A methionine on a short helix stands out at this site, offering a flexible, greasy side chain beside a stretch of strands and a proline-rich loop. It belongs to a bacterial DUF2442 domain-containing protein, and the binder is an antibody Fv.

Target: MNPYVMQVRPLPDHLLEIVFDNGEVRVFDVKPFLDRGDFSRLKRDDVWRTVRVVAGSVEWDGGLDLSYDTLYLLGVPLPQMGFHPLPEPDDHPSPGVAEPSPGYGGKARPD

Starting Fv: VH: EVQLVESGGGLVKPGGSLKLSCTASGFTFSNYGMSWVRQTPEKRLEWVAFINNNGSEKYYPDTVKGRFTISRDNAENTLYLQMSSLKSEDTAIYYCARGRRGLFKYWGLGTTLTVSS VL: DIQMTQSPSSLSASLGGRVTITCKASQDVKWFVAWYQHKPGKGPRLLIHYASVREPGIPSRFSGSGSGRDYSFSISNLEPEDVATYYCLQFGSLSSFGAGTKLELK

Structures and binding outcomes here all come from computation, with no experiment behind them. Numbering is sequential along each chain. Binder residues are marked HC (heavy) or LC (light), and unmarked residues are the target's. Each trial builds on the best design so far, the parent.

The first trial is HC Y59F with LC S95D. HC Tyr59 hydrogen-bonds to Gln80, and LC Ser95 rests against Met81. Following these changes, the predicted complex is far less stable. No reliable pose emerges. Losing the hydroxyl or putting a charge beside methionine could each be responsible.

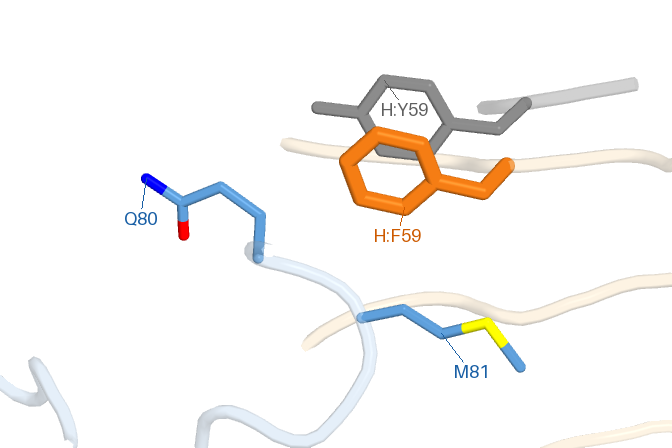
HC Y59F near Gln80 and Met81, with the old side chain gray, the new one orange and target residues blue. Here and below, any dashes link polar atoms that lie close in one sampled model; the description keeps to bonds found in a majority of the models.

HC Y59K/G102R replaces the same tyrosine and a glycine that grazes Met81 and Gly82. Predicted binding goes down sharply, again without a trustworthy pose. Both trials remove HC Tyr59, which suggests it matters, though neither isolates it.

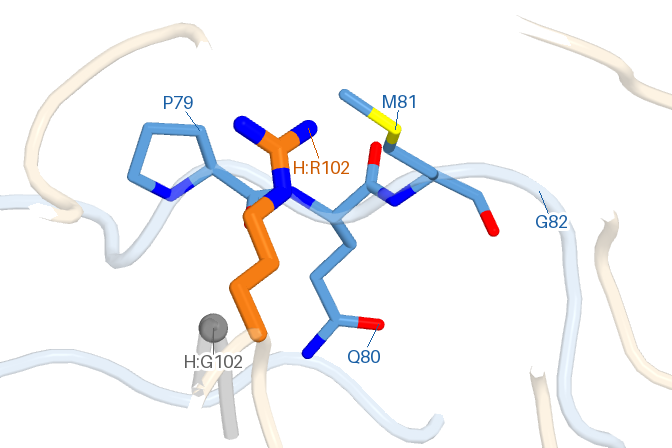
HC G102R beside Pro79, Gln80, Met81 and Gly82.

Next comes HC N53V with LC F32T. HC Asn53 touches Pro85, while LC Phe32 covers Val27, Val76, Leu78 and Pro79. Swapping these in is expected to leave a much weaker binder. The pose is uncertain, but threonine is probably too small and polar for that hydrophobic patch.

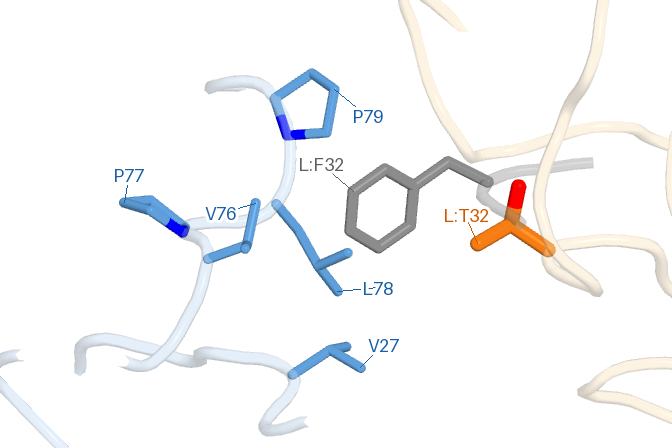
LC F32T among Val27, Val76, Leu78 and Pro79.

HC K105D reverses the charge of a lysine that brushes Asp90. The result is a tighter predicted binder and becomes the parent. HC Asp105 makes no steady contact, and LC His49 loses its hydrogen bond to Arg9, so the contacts do not explain the gain.

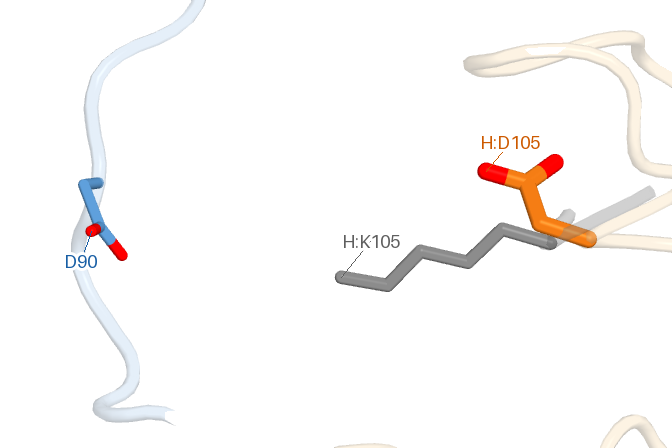
HC K105D near Asp90.

HC Y32E with LC F32Y alters a tyrosine lightly touching His84 and Glu88, plus the phenylalanine on the hydrophobic patch. The computed verdict is a badly impaired binder, with no dependable pose. A buried hydroxyl on the patch or an acid near Glu88 might be the cost.

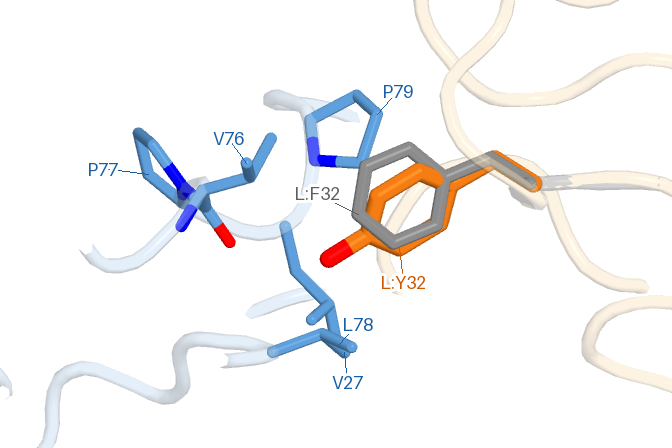
LC F32Y, laid onto the earlier pose, with Val27, Val76, Leu78 and Pro79.

In HC R100W with LC V53T, the outgoing arginine lies against Glu88 and the valine against Leu11 and Pro12. The pair yields a firmer predicted grip and is carried forward. In a shifted pose, HC Trp100 and HC Asp105 pack against His92, LC Thr53 keeps Pro12, HC Phe50 reaches His84, and LC His49 regains Arg9. An indole against histidine is a plausible gain, though this trial cannot divide the credit.

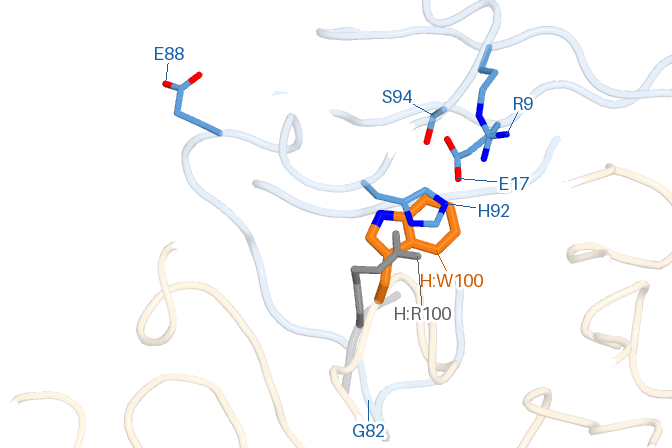
HC R100W with Arg9, Glu88 and His92.

HC G102R now comes with LC P56Y. The glycine skims Met81, Gly82 and Phe83, and the proline sits against Pro93 and Pro95. Following these changes, the modelled complex is about equally stable, so the parent stays. HC Arg102 contacts Leu78 and Met81 and hydrogen-bonds to the Pro79 backbone, while LC Tyr56 keeps only Pro93. Gains and losses may cancel. Since arginine can fit here, HC Y59K looks the likelier culprit earlier.

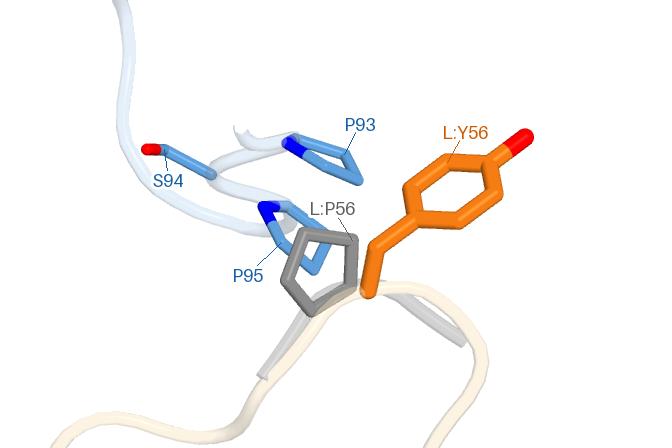
LC P56Y beside Pro93, Ser94 and Pro95.

LC S52A/T53E changes two neighbors of Pro12, the serine barely reaching it and the threonine packed against it. Predicted binding stays roughly put, and the parent is kept. Both new residues touch Pro12, and LC Glu53 forms a salt bridge with Arg9. However, LC His49 lets go of Arg9, so the arginine may simply have traded partners.

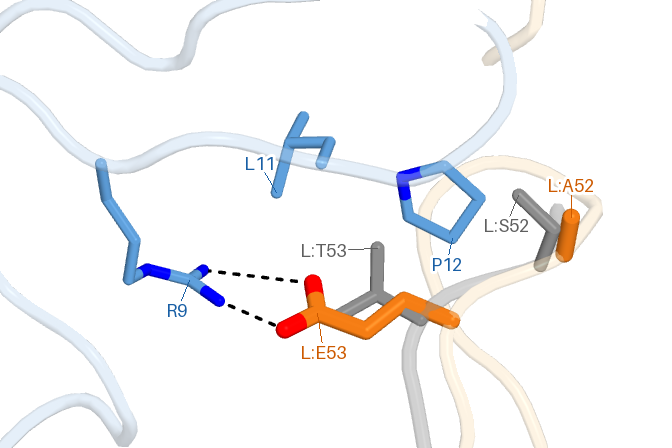
LC S52A/T53E with Arg9, Leu11 and Pro12.

LC E55D shortens an acid that hydrogen-bonds to His92. Swapping it in is expected to leave an about equally good binder, and it is not adopted. LC Asp55 keeps the bond, suggesting either length serves.

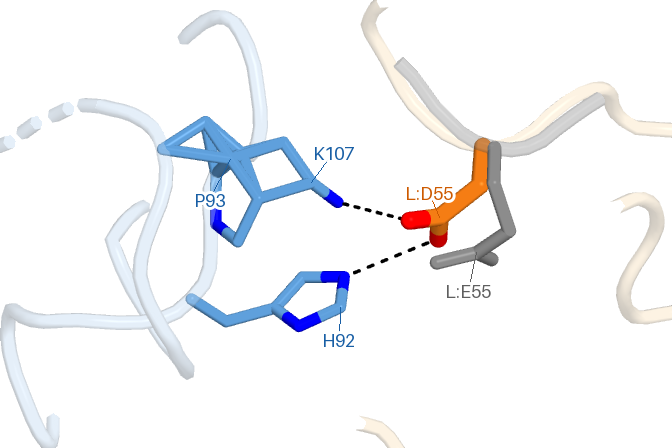
LC E55D near His92 and Pro93.

HC G99L with LC W31F changes a glycine without steady contacts and a tryptophan spanning Leu15, Val27, Asp29 and Val76. This is predicted to bind more loosely than the parent. HC Leu99 finds no partner, LC Phe31 misses Asp29, and HC Trp47 leaves Met81 as the pose moves. Either change could be responsible.

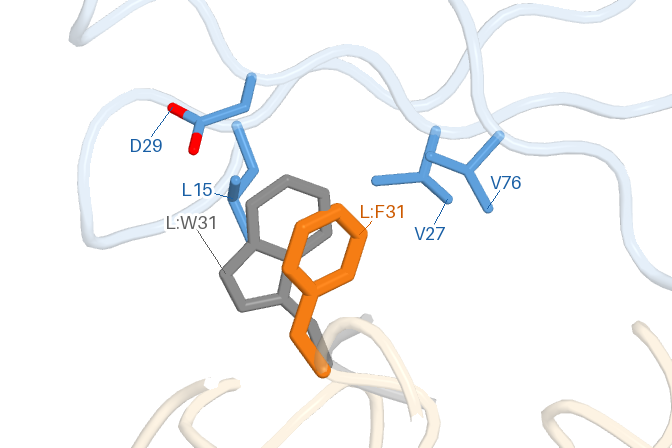
LC W31F with Leu15, Val27, Asp29 and Val76, the old binder laid onto the new pose.

LC W31F alone then replaces that tryptophan, with the same starting contacts. The computed verdict is an impaired binder. The smaller ring keeps Leu15, Val27 and Val76 but loses Asp29, and the pose shifts. With its neighbors unchanged, phenylalanine apparently fills this spot less well.

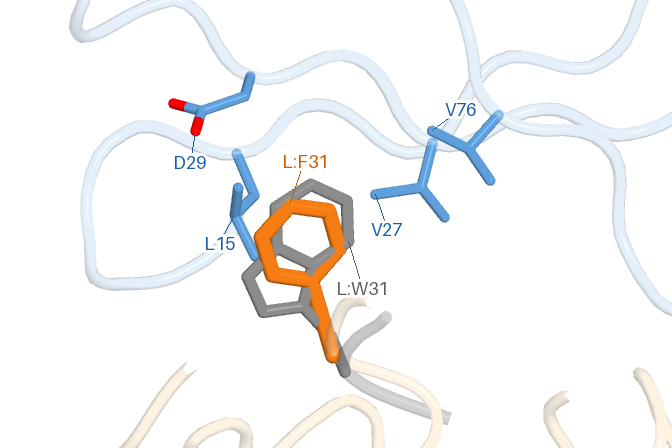
LC W31F beside Leu15, Val27, Asp29 and Val76.

In LC Y50V/S52D, the tyrosine lies across Leu11, Glu17, Val27 and Leu78 and hydrogen-bonds to Glu17, while the serine grazes Pro12. The pair yields a far weaker predicted grip and no credible pose. Valine offers neither the broad ring nor the hydroxyl, which is the likely problem, though the added acid may contribute.

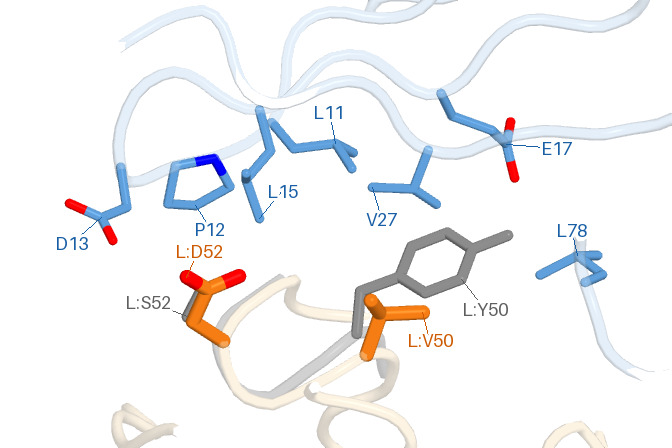
LC Y50V/S52D, laid onto the earlier pose, with Leu11, Pro12, Glu17, Val27 and Leu78.

LC W31F/A51I pairs the change at the tryptophan on Leu15, Val27, Asp29 and Val76 with one at an alanine lacking steady contacts. Following these changes, the predicted complex is more stable, and this becomes the parent. LC Phe31 again misses Asp29, and LC Ile51 has no steady partner. The pose shifts, shedding some packing on Leu78, Pro79 and His84, but HC Gly102 gains a backbone-to-backbone hydrogen bond with Met81. Because LC W31F alone loses ground, the isoleucine makes the difference, perhaps by repacking the light-chain loops.

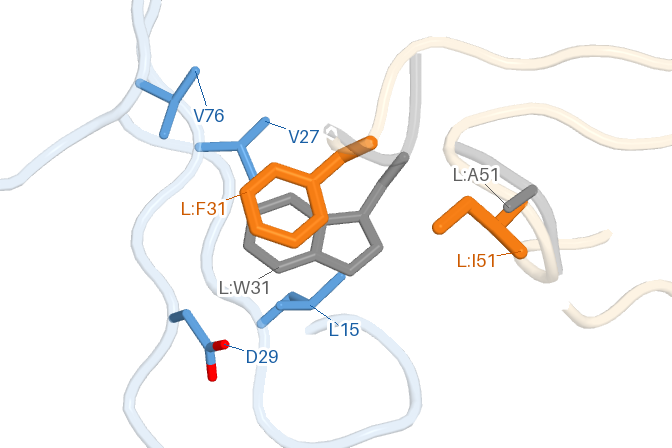
LC W31F/A51I with Leu15, Val27, Asp29 and Val76, the old binder laid onto the new pose.

HC R101K with LC H49T alters two polar contacts. HC Arg101 forms salt bridges with Glu17 and Asp90, hydrogen-bonds to His84 and packs against Val25 and Leu78, while LC His49 hydrogen-bonds to Arg9. Predicted binding goes down. HC Lys101 keeps Glu17 but loses the Asp90 bridge and sits near the like-charged Arg9, and LC Thr49 loses contact. Lysine probably cannot span the partners a guanidinium can, though both changes may cost.

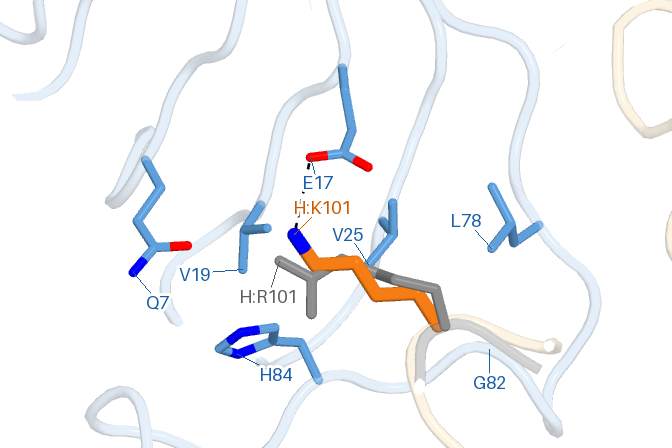
HC R101K with Glu17, Val25, Leu78 and His84.

HC R98Y replaces an arginine that only brushes Asp91 and His92. Swapping it in is expected to leave a weaker binder. HC Tyr98 packs and hydrogen-bonds with His92, but HC Trp100 loses its bond to Asp90 and HC Arg101 drifts toward Arg9. The local gain seems to unsettle the rest of the loop.

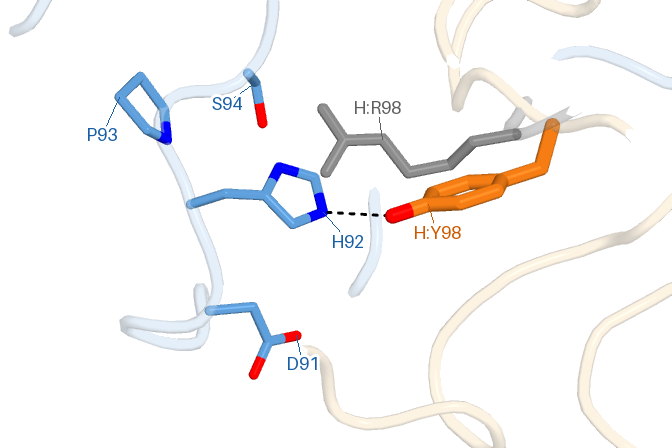
HC R98Y near Asp91, His92 and Pro93.

HC W100R restores arginine where the tryptophan now packs against Arg9 and His92 and hydrogen-bonds to Asp90. The result is a looser predicted binder than the parent. Both HC Arg100 and HC Arg101 end up near Arg9, and the HC Arg101 bridge to Asp90 and the HC Gly102 bond to Met81 disappear. Lost packing and charge repulsion are the likely causes, supporting the tryptophan's part in the earlier gain.

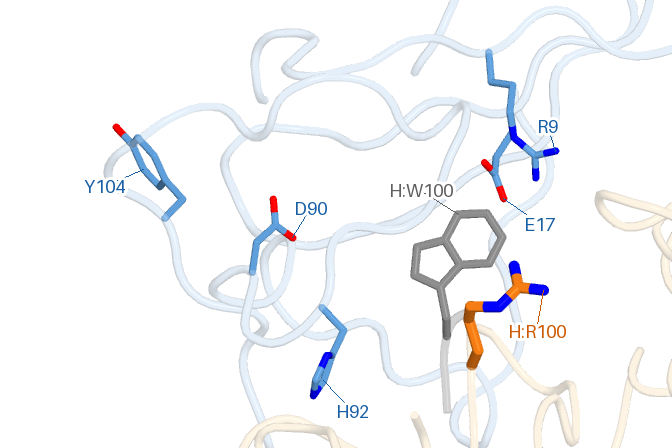
HC W100R with Arg9, Asp90 and His92.

The best design overall carries HC R100W/K105D and LC W31F/A51I/V53T. It has a confidently modelled interface and is predicted to bind far better than the start.

Its sequence: VH: EVQLVESGGGLVKPGGSLKLSCTASGFTFSNYGMSWVRQTPEKRLEWVAFINNNGSEKYYPDTVKGRFTISRDNAENTLYLQMSSLKSEDTAIYYCARGWRGLFDYWGLGTTLTVSS VL: DIQMTQSPSSLSASLGGRVTITCKASQDVKFFVAWYQHKPGKGPRLLIHYISTREPGIPSRFSGSGSGRDYSFSISNLEPEDVATYYCLQFGSLSSFGAGTKLELK

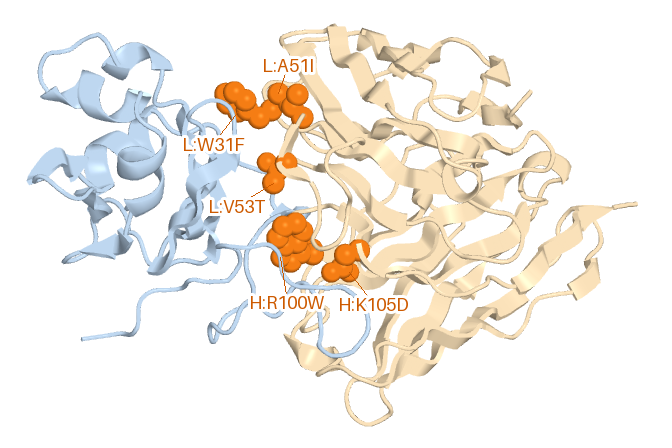
The final complex, with the target pale blue, the binder pale orange and side chains that differ from the start as orange spheres.

The predictions favor aromatic cover for the target's hydrophobic surfaces: LC Phe32 on Val27, Val76 and Leu78, LC Tyr50 across Leu11 and Val27 while bonding to Glu17, and HC Trp47, HC Phe50 and HC Tyr59 around Met81. At LC 31, phenylalanine beats tryptophan only alongside LC Ile51. The charged region suits HC Trp100 between Arg9 and His92, HC Arg101 bridging Glu17 and Asp90, and LC His49 bonding to Arg9, with acids at HC 105 and LC 55 facing His92. The models argue against extra positive charge near Arg9, tyrosine at HC 98 and, less certainly because those changes came in pairs, replacing HC Tyr59, LC Phe32 or LC Tyr50.